# Refining a minibinder against a cyclic nucleotide-binding domain protein

The target was a cyclic nucleotide-binding domain-containing protein from Verrucomicrobiae.

Target sequence: MNEAALIEVLRASSDFSSVSERSLGELVRSGTVREPAVGTEIVSQGEPSQQLWILLSGGLDILIGGEPINQVSRPGEVVGQISAVSMTPATATVRIASASTCLCIPHRALHQLFGAYPDLAEALLRSMAKYLGKR

Starting binder: MSVEEEIIEVAFQQDDEGLEEIIRMLEVLLEIMIRYPSDGDDSARRLIRMLERIIRKLKEERDERRRRKRR

This is the structural model for those sequences.
């Protein structure tokens, strides 16, 4: 998937729809596209996440104490953001539920991105509020 | 509803651990934005002030919860 296609997936998401194309380009270039195997726990409850994950296609399960509490399947949805930004233990496990493609942004890149591109920082806050409001 | 109001509302719905985690993440974000040079960038300043307001409100709620638990 090339950079333009990645930007289009993100721009279609309500969380990123107000982020400039320049800022989206920087976000995409800071990350790596990954396709973890079904069943992989990309974020593990109780452990700090070293990176933030953005779903590009497929589906994720969200688990607390081993119990599924939610599913994520919309392209552009963000998981692991609180832990990846603050380096605190994750409060939920995120598991690959079906064949998925994800954009993966390392912790250090997030700090530089948010400092340089405030619209990305605001998009993260909006994503967090939406996610927490659902539970 | 503004982003600021929405964040405060959902943060108040969290248990003590969740509220603390949100405060910590917001403090890290605030530190990043204050430390980064943003000459004349009004959007950065607006976001910084919004974060300060949110953090203050959440810390007040955390302190109130702690007082209730002692009594």

All structures and effects on binding described here were predicted by computer, not measured.

## 1. Gln14Leu and Met33Phe

Predicted binding was greatly reduced from that of the starting design, the current lead. The binder's loop residue Gln14 had hydrogen-bonded to target Arg135, while Met33, in its second helix, rested against target Pro118. Leucine cannot form that side-chain bond, and phenylalanine is stiffer than methionine. The variant could not be docked reliably, so either mutation may have been responsible.

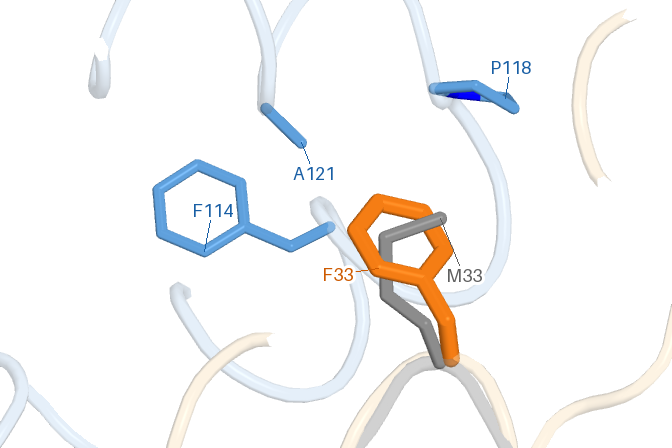
Met33Phe near target Phe114, Pro118 and Ala121, with the old side chain gray, the new one orange and target residues blue. Each close-up shows one of several predicted models, with close polar atoms joined by dashes; only those that persist from model to model count as bonds in the text.

## 2. Val3Glu and Met33Tyr

Predicted binding was essentially unchanged. In the binder's first helix, Glu3 kept valine's contact with target Arg126 and added a salt bridge to it. Tyr33 left target Pro118 for Phe114 and Gly115, hydrogen-bonding to the Phe114 backbone. However, binder Tyr36 lost target Gly115, and binder Leu51 lost target Leu125. Gains and losses may have cancelled, and the current lead stayed.

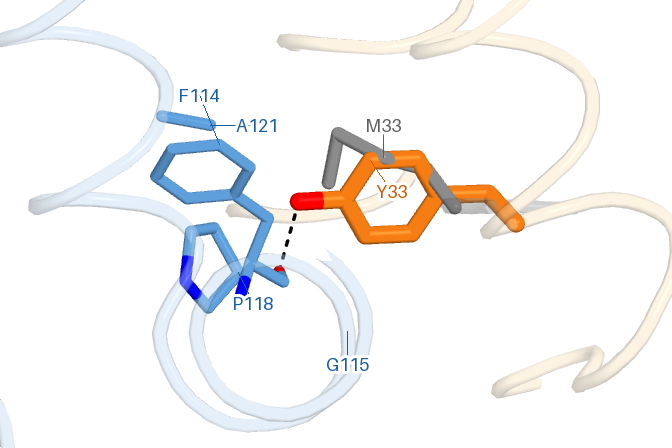
Met33Tyr beside target Phe114, Gly115, Pro118 and Ala121.

## 3. Met33His and Tyr36Thr

This variant was expected to be a much weaker binder. His33 retained the contact with target Pro118, reached Gly115 and hydrogen-bonded to the Phe114 backbone. Thr36, in a binder loop, still met target Gly115, but binder Ile32 came away from target Phe114. Losing that hydrophobic contact, or the broad tyrosine ring, may have outweighed the new bond.

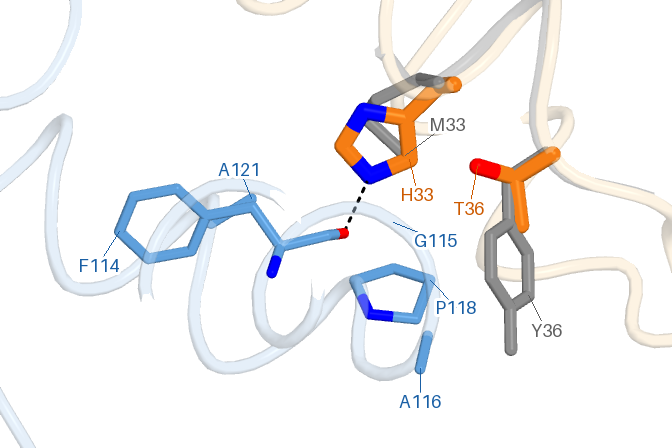
Met33His and Tyr36Thr with target Phe114, Gly115, Ala116, Pro118 and Ala121.

## 4. Ser43Val and Ala44Trp

The predicted effect was strongly negative. Both positions lie in the binder's third helix, where Ser43 had grazed target Pro118 and Ala44 had sat against it. No dependable complex emerged for the variant. Tryptophan may have been too large for a space that suited alanine, although valine could also have contributed.

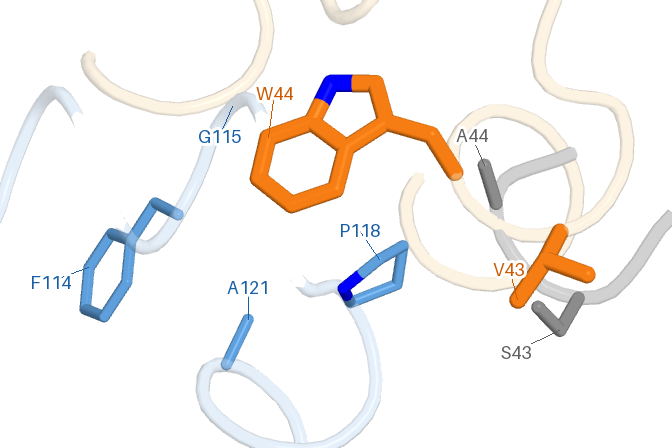
Ala44Trp and Ser43Val near target Phe114, Gly115, Pro118 and Ala121.

## 5. Glu6Arg and Ala44Gln

Predicted binding fell sharply. Arg6, in the binder's first helix, preserved the contact with target Ala129 and added a hydrogen bond to its backbone. Gln44 lost alanine's hold on target Pro118. Binder Met33 also shifted from target Pro118 to Phe114, and binder Ile22 lost target Leu132. A longer side chain at 44 may have unsettled the fit, but its effect was not isolated.

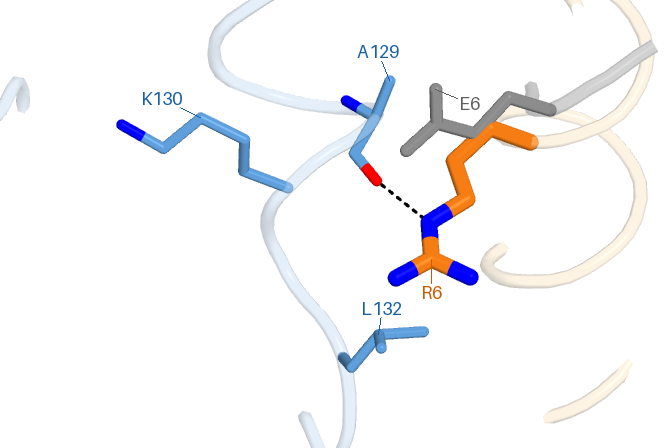
Glu6Arg alongside target Ala129, Lys130 and Leu132.

## 6. Glu17Arg and Leu51Met

The pair was expected to give a weaker binder. Position 17, in the binder's second helix, made no lasting contact with either charge. In the third helix, Met51 touched target Leu125 as leucine had. Binder Leu47 gained target Glu122, while binder Met33 lost target Pro118. These small shifts did not clearly explain the decline.

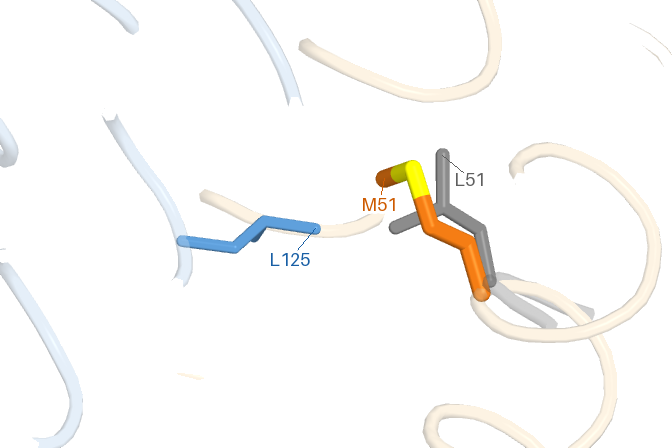
Leu51Met next to target Leu125.

## 7. Gln14Asn, Glu21Asp and Leu51His

The predicted effect was negative and large, and the variant's position on the target was uncertain. The first two mutations each shortened a binder side chain by one carbon: Gln14 had bonded to target Arg135, and Glu21, in the second helix, had leaned on target Ile82. The third placed a polar ring where leucine had met target Leu125. Lost reach or a poorer hydrophobic match could each have mattered.

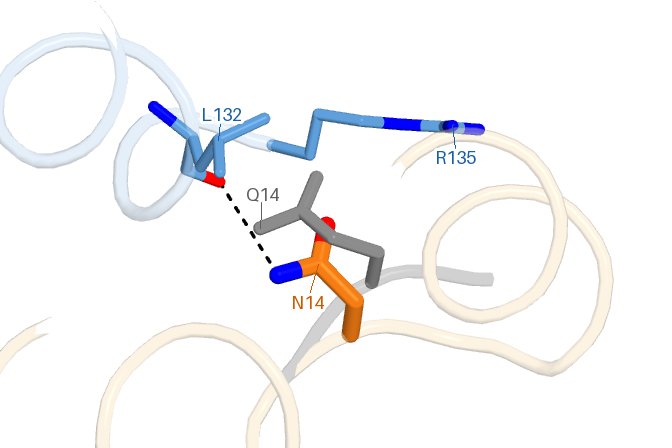
Gln14Asn near target Leu132 and Arg135.

## 8. Ile22Leu and Arg24Glu

Predicted binding was reduced. In the binder's second helix, Leu22 kept isoleucine's contact with target Leu132 and added Met128. Glu24, however, only brushed target Thr88, against which arginine had lain. The shorter reach or reversed charge at 24 was a plausible cause, though leucine's different shape could not be excluded.

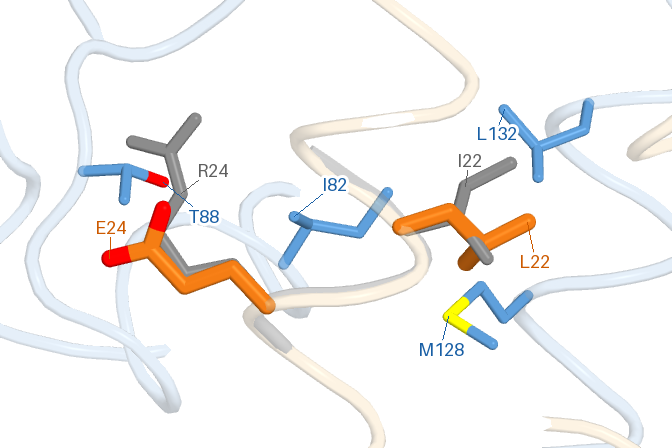
Ile22Leu and Arg24Glu with target Ile82, Thr88, Met128 and Leu132.

## 9. Val3Tyr and Leu26Arg

A much weaker binder was predicted, with no trustworthy arrangement of the two chains. Binder Val3 had rested on target Arg126, and Leu26, in the second helix, had lightly contacted target Leu125 and Met128. Putting a charge beside those hydrophobic residues was probably costly, and the bulky tyrosine may have added strain.

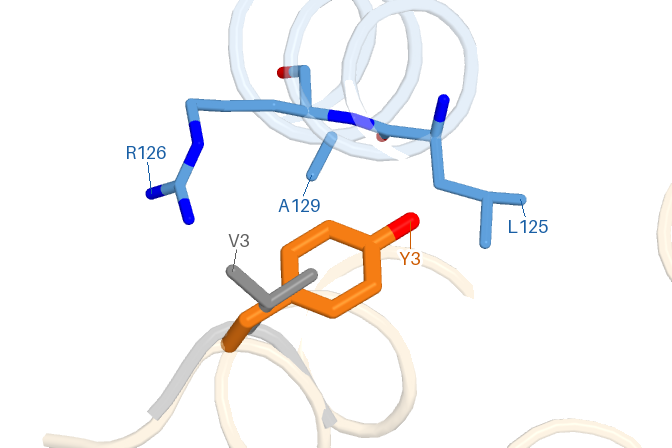
Val3Tyr, with the variant laid onto the earlier design's pose, near target Leu125, Arg126 and Ala129.

## 10. Glu17Tyr and Tyr36Leu

Predicted binding was greatly reduced. Binder position 17 again had no stable partner, and Leu36 met target Gly115 just as tyrosine had, so the contacts offered no clear explanation. Glycine leaves the backbone exposed, and a flat ring may cover it better than threonine or leucine can.

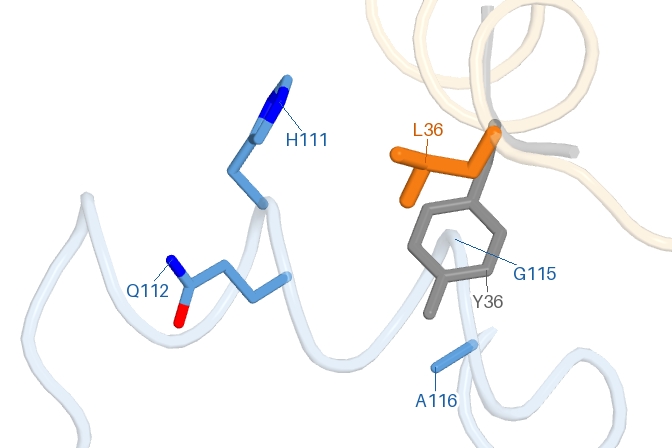
Tyr36Leu beside target His111, Gln112, Gly115 and Ala116.

## 11. Val10Ala and Ile22Val

Predicted binding was improved, and this variant became the current lead. Ala10, in the binder's first helix, gave up target Gly133 but kept Leu132. Val22 also kept target Leu132 and added Met128. Binder Gln14 now touched target Leu132 and hydrogen-bonded to its backbone, while binder Met25 reached target Leu124. Together, the smaller side chains may have let the binder settle closer to this target helix.

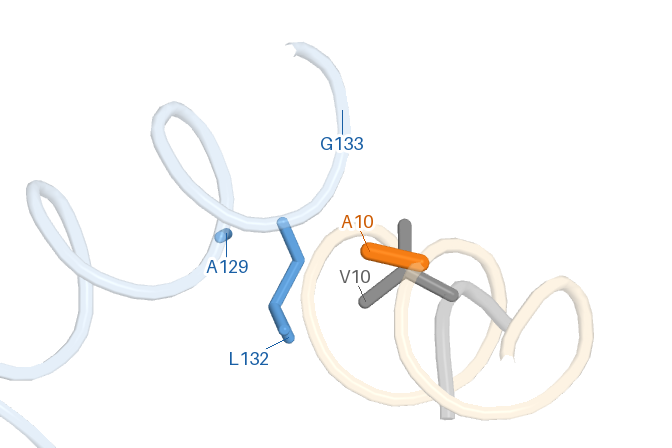
Val10Ala with target Ala129, Leu132 and Gly133.

## 12. Asp15Pro and Met25Phe

The predicted effect was roughly neutral, and the current lead was retained. Loop position 15 of the binder stayed out of regular contact. In the second helix, Phe25 engaged the same target residues as methionine: Ile82, Val85, Leu124 and Met128. Binder Arg24 lost target Thr88. The hydrophobic patch apparently accepted a ring without favoring it.

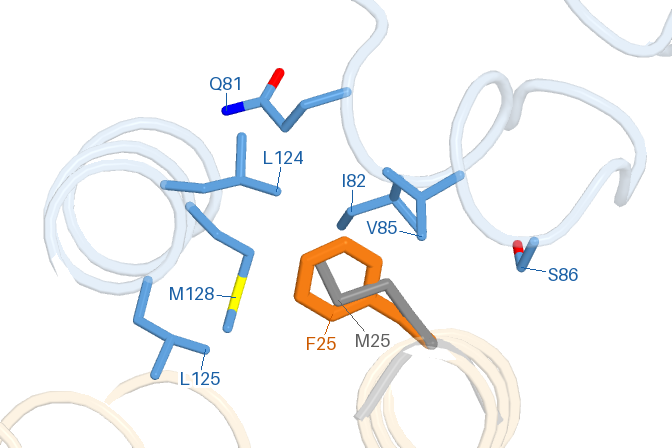
Met25Phe among target Gln81, Ile82, Val85, Ser86, Leu124, Leu125 and Met128.

## 13. Glu21Arg and Tyr36Phe

This combination was expected to be a far weaker binder. In the current lead, binder Glu21 touched target Ile82 and formed a salt bridge with Arg135. Arg21 instead met target Thr91 and hydrogen-bonded to the Pro89 backbone. Phe36 kept tyrosine's contacts with target Gly115 and Ala116.

Elsewhere, the bond from binder Gln14 to target Arg135 disappeared, as did the contacts of binder Val22 with target Met128 and binder Ala44 with target Pro118. A positive charge near Arg135 may have disturbed the fit, though the missing tyrosine hydroxyl could also have counted.

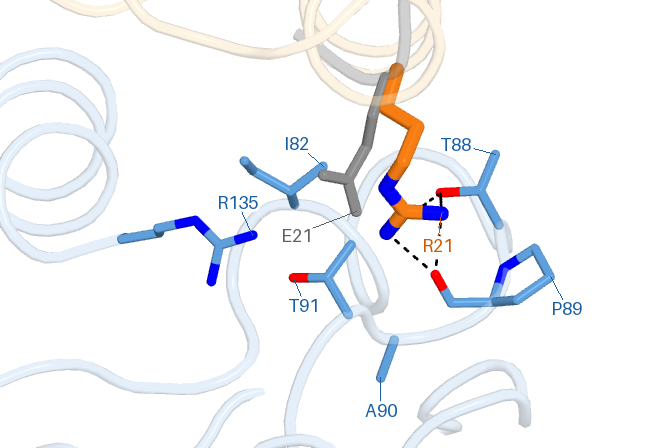
Glu21Arg near target Ile82, Thr88, Pro89, Ala90, Thr91 and Arg135.

## 14. Glu21Gln and Leu26Asn

The predicted effect was negative. Binder Gln21 traded target Ile82 and the Arg135 salt bridge for a hydrogen bond to the Pro89 backbone. Asn26 skimmed target Leu125 and Met128 as leucine had, but an amide suits such hydrophobic neighbors poorly. Binder Gln14 again lost its bond to target Arg135, and binder Arg24 and Ala44 lost target Thr88 and Pro118, respectively. Either mutation could have caused the decline.

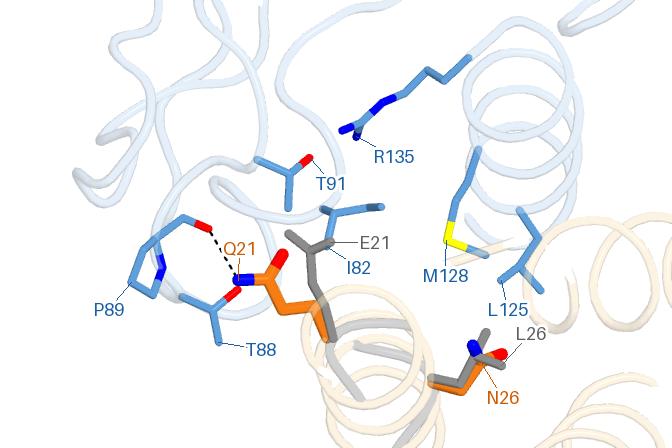
Glu21Gln and Leu26Asn with target Ile82, Thr88, Pro89, Thr91, Leu125, Met128 and Arg135.

## 15. Glu6Arg, Gly18Val and Met33Val

The result was expected to be a stronger binder and replaced the current lead. In the binder's second helix, Gly18 had merely grazed target Arg135, whereas Val18 supplied a side chain that lay against target Thr91. Arg6 made only glancing contact with target Arg126 and Ala129, and Val33 left target Pro118 for a light touch on Phe114.

Binder Glu21 moved from target Ile82 and Arg135 to hydrogen-bond with Thr88, so its salt bridge appeared dispensable. Binder Leu29 gained target Leu124, while binder Ala44 lost target Pro118. Closer engagement of the target loop may explain the gain, but no single mutation could be credited.

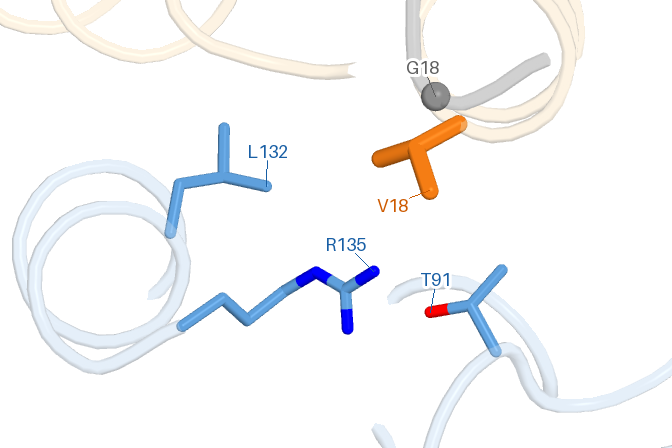
Gly18Val beside target Thr91, Leu132 and Arg135.

## 16. Arg6Phe, Ala11Phe and Leu47Met

Predicted binding dropped steeply, although each new side chain made more contact. In the binder's first helix, Phe6 lay against target Ala129 and Lys130, and Phe11 against Met128 and Leu132. In the third, Met47 extended from target Pro118 to Ala121 and Glu122. Meanwhile, binder Val3, Ile7 and Val18 lost target Leu125, Met128 and Thr91, respectively. The added bulk may have levered the binder out of its closer fit.

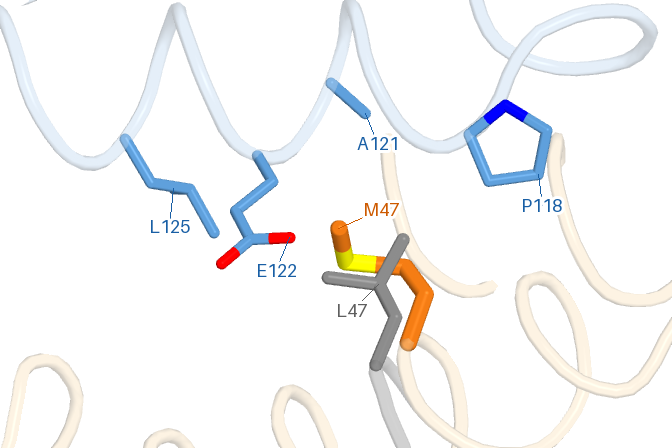
Leu47Met near target Pro118, Ala121, Glu122 and Leu125.

## 17. Ile7Val and Glu21Asn

The predicted effect was positive, making this variant the current lead. Val7, in the binder's first helix, held target Leu125 and Met128 with a smaller side chain. Asn21 stayed against target Thr88 but gave up Thr91 and exchanged the Thr88 hydrogen bond for one to the Pro89 backbone. Binder Glu17 now reached target Thr91, while binder Leu26 lost target Met128.

Arginine and glutamine at 21 had bonded to Pro89 in variants predicted to be weaker, so that bond alone was no explanation. Asparagine's shorter reach, the smaller Val7, or both may have helped.

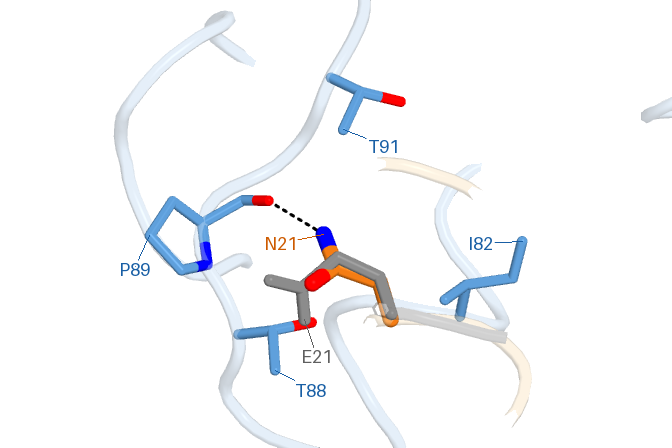
Glu21Asn with target Ile82, Thr88, Pro89 and Thr91.

## The final design

Variant 17 was the best overall, carrying Glu6Arg, Ile7Val, Val10Ala, Gly18Val, Glu21Asn, Ile22Val and Met33Val. It was expected to be a much stronger binder than the starting design, and its interface was predicted with confidence.

Final binder: MSVEERVIEAAFQQDDEVLENVIRMLEVLLEIVIRYPSDGDDSARRLIRMLERIIRKLKEERDERRRRKRR

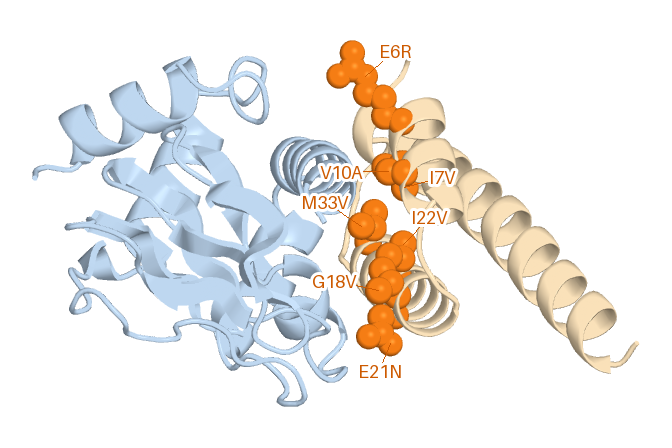
The final complex, with the target pale blue, the binder pale orange and side chains that differ from the start as orange spheres.

## What the target wants from a binder

The predictions favored compact hydrophobic side chains along the target helix bearing Leu125, Met128 and Leu132, supplied by binder Val3, Val7, Ala10 and Val22, with Leu51 alongside. Binder position 25 suited a larger hydrophobic residue, methionine or phenylalanine, against target Ile82, Val85, Leu124 and Met128. Binder Val28, Leu29, Ile32 and Leu47 continued this surface across target Val85, Phe114 and Pro118, though the first three were never varied.

At the edges, the predictions favored binder Gln14 bonding to target Arg135 and the Leu132 backbone, and binder Val18, Asn21 and Arg24 along the target loop from Thr88 to Thr91. They also favored keeping binder Tyr36 over target Gly115 and Ala116.

Predicted binding fell in variants with large residues at binder positions 11 or 44, polar ones at 26, a reversed charge at 21 or 24, or any tested replacement of Gln14 or Tyr36. Because mutations always came in groups, these preferences remain inferences. Overall, the predictions favored a close fit over added bulk or extra hydrogen bonds alone.